Design review: a minibinder for an XRE family transcriptional regulator

An arginine projecting from a helix, with a long stem and a flat, positively charged tip, is the most distinctive residue of this site. The target is an XRE family transcriptional regulator from the Bacteroidota/Chlorobiota group, and the binder is a helical minibinder of 94 residues.

Target sequence: MTDKAFKYWHSMSDQALAAHIGNFVKHHRLEQNKTQNALSHEAGISRSTLSLLERGETVTLATLIQVLRVLNQLQVMDAFEVQQRLSPLVLAKAEQEKRKRARSTKTQDSEKSDW

Starting binder sequence: SDPALERAKREMKAHFVRKMSDLYEGEERLERLAREAESEEERRALRRLGRKLQRFALKQEEKVKGIKASPEGIRRLAALIRQAEEAYREVAAI

Backbone model:
């Protein structure tokens, strides 16, 4: 039931999405057995600012980053990687180089290809 | 060093942390009530109570720092949890 609701992010209000982020922060804080006072101190913010964040209320982006860092949850930043669009030729060439490296790790001399 | 005592302390610490969240929620509620108060006397009384709760919560957090995974440490942690529950119940009744 709840999994279906999370898969439909586009139907959620901005406030509901912010509350979801706040729940993520609270979840990891509780998993680490940290009080709001302890986490906010470690993150260099006030306890009241952390409380706003956990409720999904307005905080700065820097506040969220500071808290995620203390919680060791910065892997969420992977979603913000800018993906370079590659042409089919570039992808084909990269695959060819990958096969060449696999051969050379078997102690055979690598051969350069002009393809 | 006793795995059972270490596990028990960790679980009770998690309960303590959840009760502390309740206390801080209570502090925030008292401030909201103070802002909505109709008289200055009521507003001041609510804010005094809020400051009392804040000081209490900070003392509880200091006390938990020194608790060890021992039978006495577990007993003391249980007392801290009970005290936090009592304070929360008083605030929630307002």
């Amino acid at each position: 039931m709840t999994d279906k609701a999370f898969k439909y992010w586009h139907s959620m209000s901005d406030q509901a999405l912010a509350a979801h982020i706040g729940n993520f922060v609270k979840h990891h804080r509780l998993e680490q057995n940290k009080t709001q006072n302890a986490l906010s101190h470690e993150a260099g913010i006030s306890r009241s600012t952390l409380s706003l964040l956990e409720r999904g209320e307005t905080v700065t982006l820097a506040t969220l980053i500071q808290v995620l860092r203390v919680l060791n949850q910065l892997q969420v930043m992977d979603a913000f990687e800018v993906q370079q669009r590659l042409s089919p030729l570039v992808l084909a060439k990269a695959e060819q180089e990958k096969r060449k490296r696999a051969r050379s790790t078997k102690t055979q001399d690598s051969e350069k290809s002009d393809w | 060093s006793d795995p059972a005592l270490e596990r028990a302390k960790r679980e009770m610490k998690a309960h303590f942390v959840r009760k502390m969240s309740d206390l801080y929620e209570g502090e925030e509620r008292l401030e909201r009530l103070a802002r909505e108060a109709e008289s200055e006397e009521e507003r001041r009384a609510l804010r005094r109570l809020g400051r009392k709760l804040q000081r209490f919560a900070l003392k509880q957090e200091e006390k938990v720092k020194g608790i060890k995974a021992s039978p006495e440490g577990i007993r003391r942690l249980a007392a801290l949890i009970r005290q936090a529950e009592e304070a929360y119940r008083e605030v929630a009744a307002i």

All structures and effects on binding here are computed, so they are plausible estimates and not measurements. Mutations always refer to the binder. The model cannot reliably place the starting design on the target, so there are no initial contacts to compare against.

Design 1. The model says A14S/Y24Q leaves binding about the same. Both positions lie in the binder's first helix. Q24 rests against target Q36 and R47 and hydrogen-bonds to the arginine, while S14 only grazes target N33. These contacts bring no clear gain, and the starting design stays.

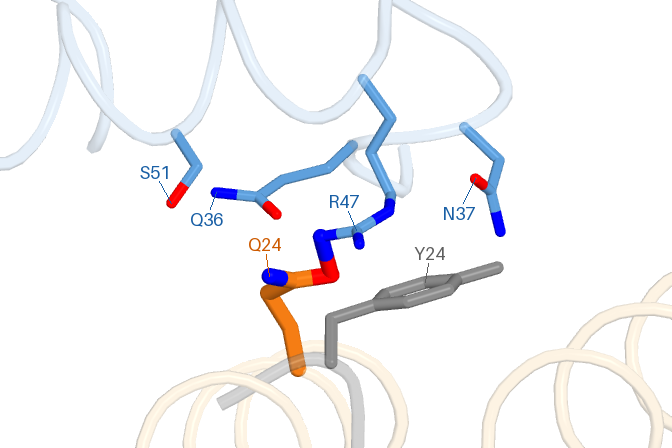
Y24Q beside target Q36, N37, R47 and S51, with the old side chain gray, the new one orange and target residues blue. Throughout, dashed lines are the polar contacts of just the one model drawn; the description keeps to bonds found in a majority of the models.

Design 2. With K13L/A14I, the binder is predicted to hold the target about as firmly as before. Both mutations make the first helix more hydrophobic, but the binder's placement remains uncertain, and the pair is not kept.

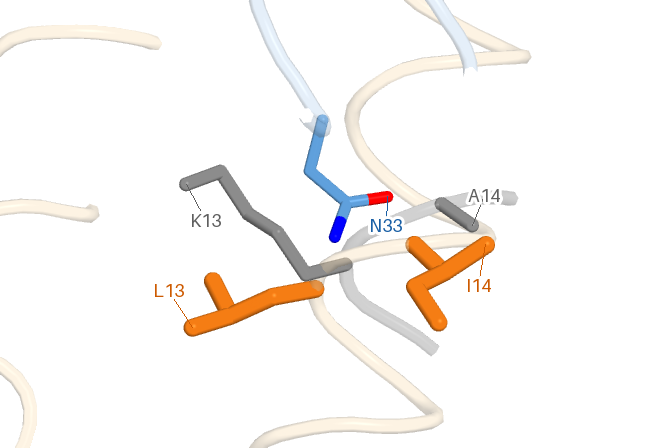
K13L/A14I with target N33.

Design 3. R10F/Y24Q against the best design so far is a predicted tie. The glutamine of design 1 now comes with an aromatic ring at position 10, and this time no reliable pose emerges. Q24 evidently does not guarantee one.

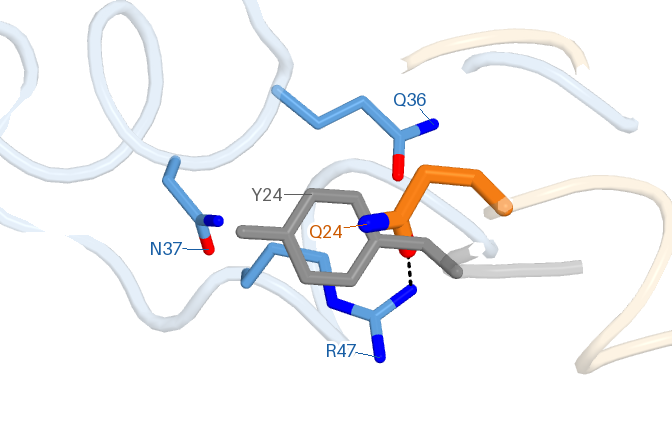
Y24Q with target Q36, N37 and R47.

Design 4. The model says Y24W/E27I weakens the interface. The pair enlarges a ring and replaces an acid with a branched hydrocarbon on the first helix. Without a dependable pose before or after, contacts cannot explain the loss.

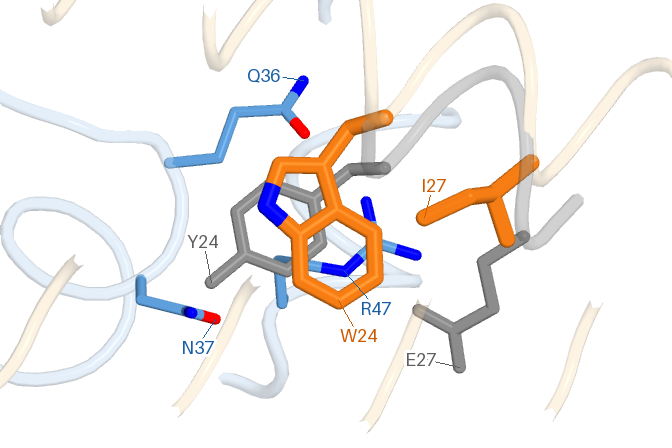
Y24W/E27I beside target Q36, N37 and R47.

Design 5. With E28N, the binder's expected hold on the target is about unchanged. Asparagine shortens this first-helix side chain and removes its charge, and the binder still finds no settled position.

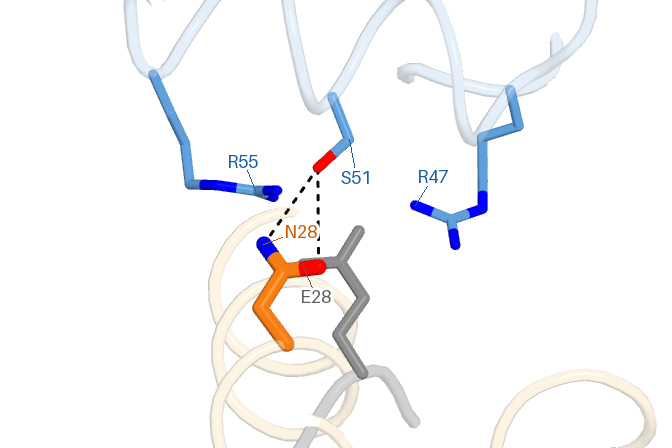
E28N with target R47, S51 and R55.

Design 6. R10N against the best design so far comes out even in predicted binding. Exchanging a long, positive side chain for a small neutral amide leaves the docking unresolved, and the mutation is dropped.

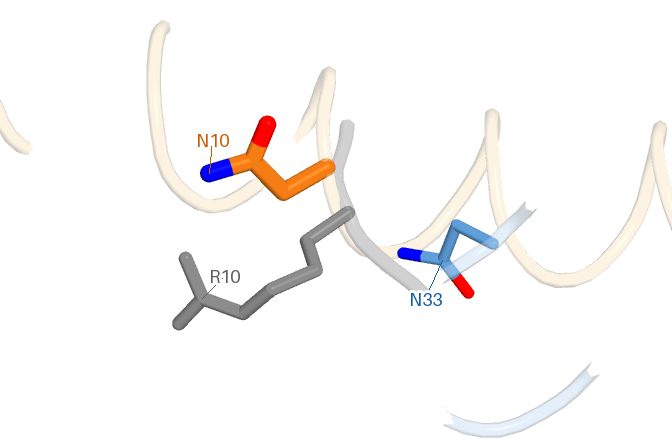
R10N with target N33.

Design 7. The model says E27L/E61L weakens binding. An acid on each of the first two helices becomes leucine. Losing negative charge may be unhelpful near the target's arginines, but there is no trustworthy pose to confirm this or to separate the two mutations.

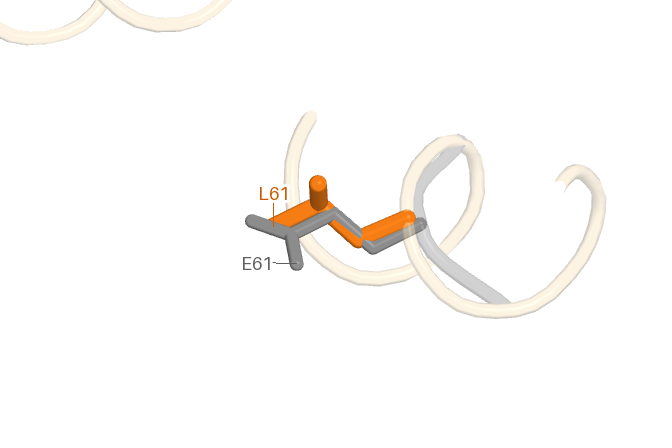
E61L, with the old binder laid onto the new pose and no target residue near enough to draw.

Design 8. With Y24A/E27L, the binder is predicted to hold the target less firmly. It loses a ring and an acid, and its placement is again uncertain. Designs 4, 7 and 8 all make position 27 hydrophobic and all fare worse, which suggests the glutamate is useful, although each carries a second mutation.

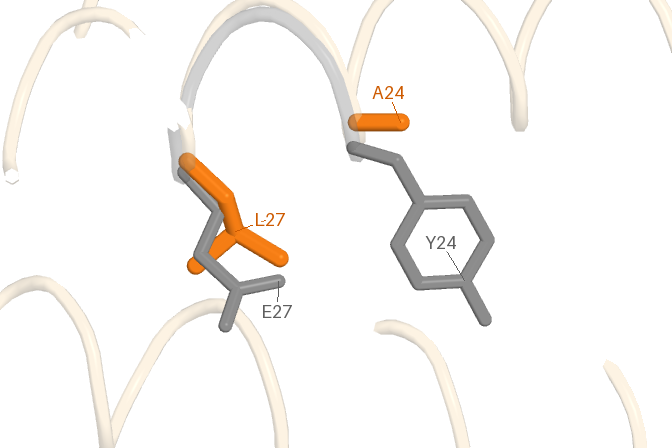
Y24A/E27L, with the old binder overlaid on the new pose and no target residue within drawing range.

Design 9. H15E/V17I against the best design so far gives the predicted advantage to the existing design. The variant adds an acid and a slightly larger branched side chain to the first helix. No reliable contacts account for the result, but extra negative charge is apparently not enough by itself.

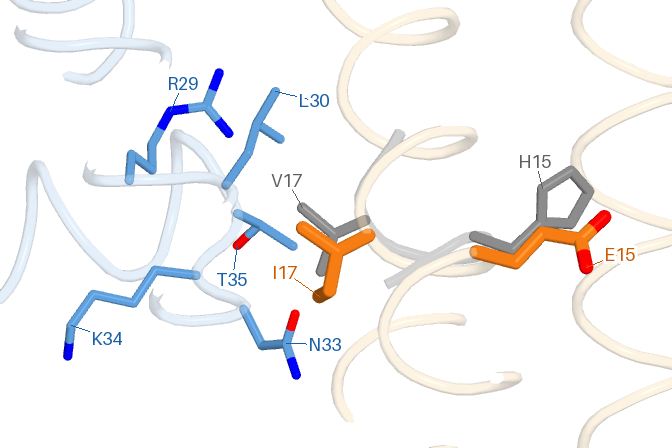
H15E/V17I with target R29, L30, N33, K34 and T35.

Design 10. The model says E28D greatly strengthens the interface. The binder now takes a well-defined pose, in which D28 forms salt bridges with target R47 and R55 and a hydrogen bond with target S51. Aspartate keeps glutamate's charge on a chain one methylene shorter. Since the similarly sized but neutral asparagine brings no gain, the likely benefit is a carboxylate held at a suitable reach for the arginines. E28D is carried forward.

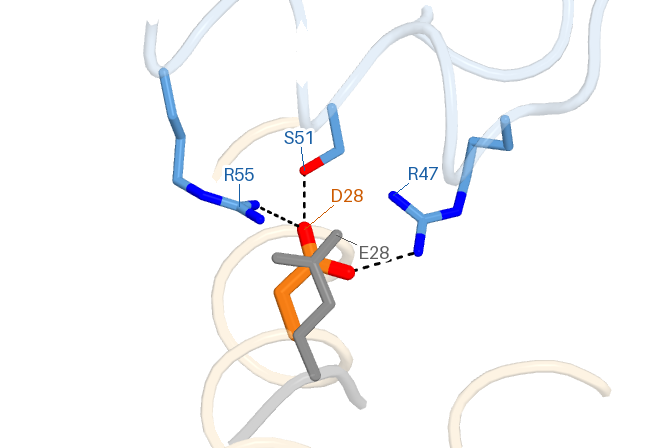
E28D with target R47, S51 and R55.

Design 11. With E25Q/D28F, the modelled hold on the target is far weaker. Beforehand, binder E25 pairs with target K26, and D28 engages target R47, S51 and R55. With both acids gone, the defined pose disappears. Lost charge pairing is a reasonable explanation, though the cost cannot be assigned to either mutation alone.

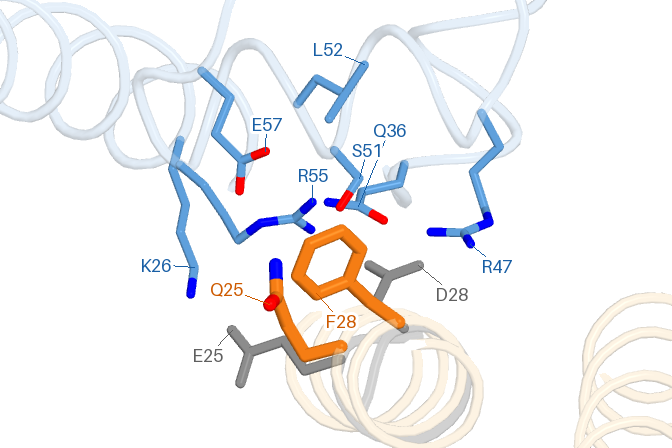
E25Q/D28F laid onto the earlier design's pose, with target residues including K26, R47, S51 and R55.

Design 12. E27D/D28Y against the best design so far is a large predicted loss for the variant. D27 preserves the salt bridge that E27 makes with target R47. Y28 lies against target R55 and E57 and hydrogen-bonds to the latter, but gives up the aspartate's salt bridges and its bond to target S51. Elsewhere, binder Y24 loses its packing on target N37, and binder R32 no longer sits near target R55. The tyrosine's contacts seem not to cover the losses in this combination.

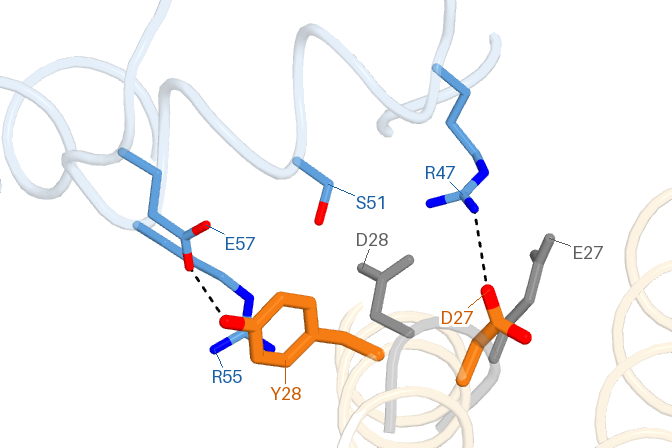
E27D/D28Y with target R47, S51, R55 and E57.

Design 13. The model says Y24E/D28Y leaves binding about as strong. Y24 lies against target Q36, N37 and R47, whereas E24 keeps only Q36, and Y28 trades the aspartate's polar contacts for packing on target R55. Binder L58 gains contact with target N37, binder S21 loses its hydrogen bond to target R29, and binder R32 is no longer close to target R55. D28 is therefore replaceable in some settings. The new acid at 24 may offset the lost charge, but it shows no salt bridge, and the contacts do not fully explain the tie. The pair is not kept.

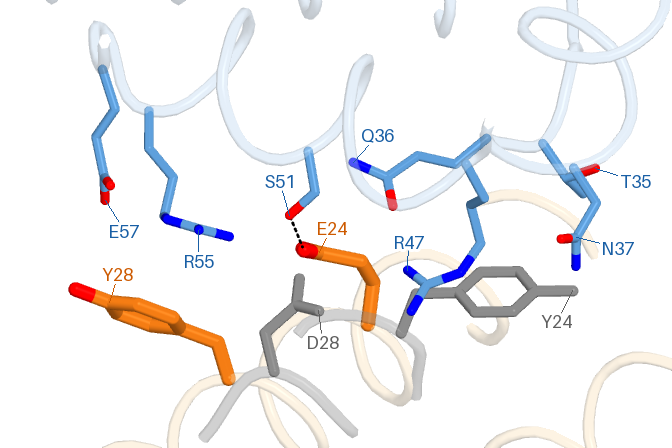
Y24E/D28Y with target residues including Q36, N37, R47 and R55.

Design 14. With A14S/E61Y, the binder is expected to hold the target much less firmly. A14 only brushes target N33, while E61, on the second helix, hydrogen-bonds to target T35 and fits against T35 and N37. The variant has no reliable pose. A bulky ring disrupting that polar fit is the likelier cause, although E61Y is not tested alone.

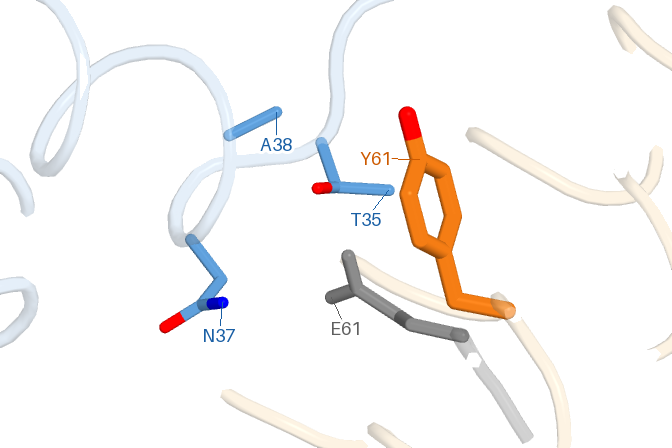
E61Y with target T35, N37 and A38.

Design 15. Y24W/R32E against the best design so far is a draw in computed binding. Tryptophan retains the tyrosine's packing on target N37 and R47 but not Q36. R32E removes a positive charge close to target R55, yet the glutamate finds no lasting partner. Relieving this apparent repulsion brings no net gain alongside Y24W, and neither mutation is kept.

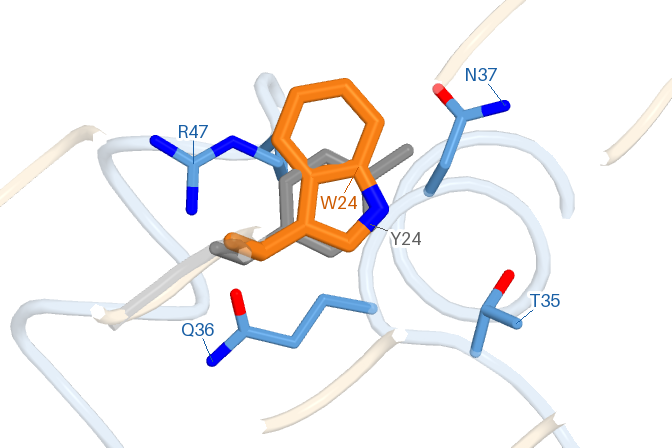
Y24W with target T35, Q36, N37 and R47.

Design 16. The model says R10K/K13L strengthens the interface. The local contacts do not explain why: position 10 skims target N33 before and after, and position 13 has no steady contact in either form. On the second helix, binder L58 now meets target N37, so a small change in seating may contribute, as may leucine's preference for helices. Both mutations are carried forward with E28D.

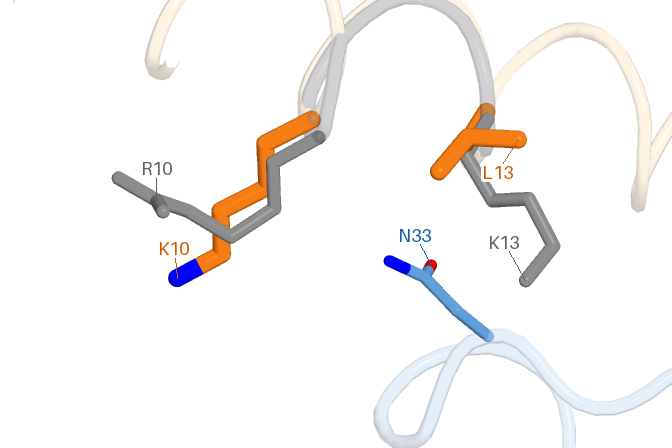
R10K/K13L with target N33.

Design 17. With K9Y/S21D, the binder is predicted to hold the target more firmly. In the first helix, the hydrogen bond from S21 to target R29 becomes a salt bridge from D21, while position 9 has no steady target contact before or after. Binder L13 now settles against target N33, and binder R18 loses its packing on target L30. The new charge pair is the most direct explanation, though the mutations are not tested separately. Both are kept.

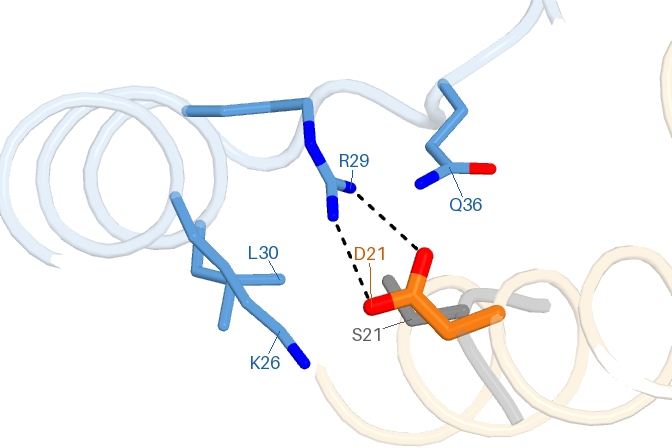
S21D with target K26, R29, L30 and Q36.

Design 17 is the best overall. It carries K9Y/R10K/K13L/S21D/E28D, has a confidently modelled interface, and is predicted to bind far better than the starting design.

Final binder sequence: SDPALERAYKEMLAHFVRKMDDLYEGEDRLERLAREAESEEERRALRRLGRKLQRFALKQEEKVKGIKASPEGIRRLAALIRQAEEAYREVAAI

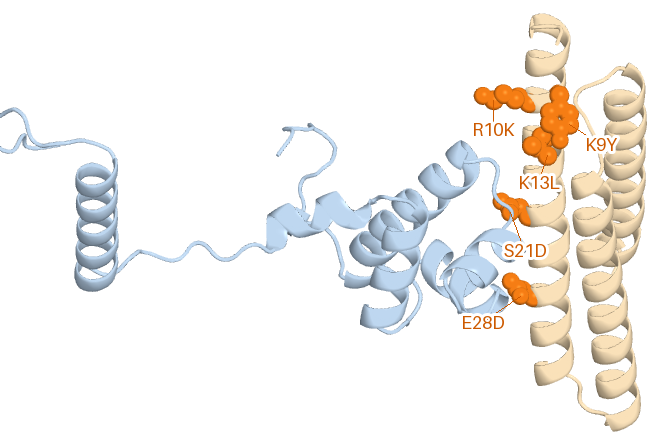
The final complex, with the target pale blue, the binder pale orange and the side chains that differ from the start as orange spheres.

The predictions favor a binder helix that presents acids to the target's arginines. Binder D28 reaches target R47, R55 and S51, binder E27 also pairs with R47, and binder D21 pairs with target R29. Aspartate at 28 has the clearest support, since it is the only gain traced to a single mutation, and neither glutamate nor asparagine matches it.

Beside these charges, the modelled interface relies on packing along target N33 to N37. Hydrophobic binder residues L13, V17 and M20 cover the target's N33, K34 and T35 loop, and a ring at binder position 24 lies on target N37 and R47. From the second helix, binder L58 touches target N37, and binder E61 hydrogen-bonds to target T35 and N37. These preferences rest mainly on the final pose, as none is isolated by a single mutation.

The predictions argue against hydrophobic replacements at binder position 27 and against leucine or tyrosine at 61, all seen only in paired mutations. An aromatic residue at 28 is also risky: it accompanies large predicted losses except when paired with a new acid at 24, and even then it only ties.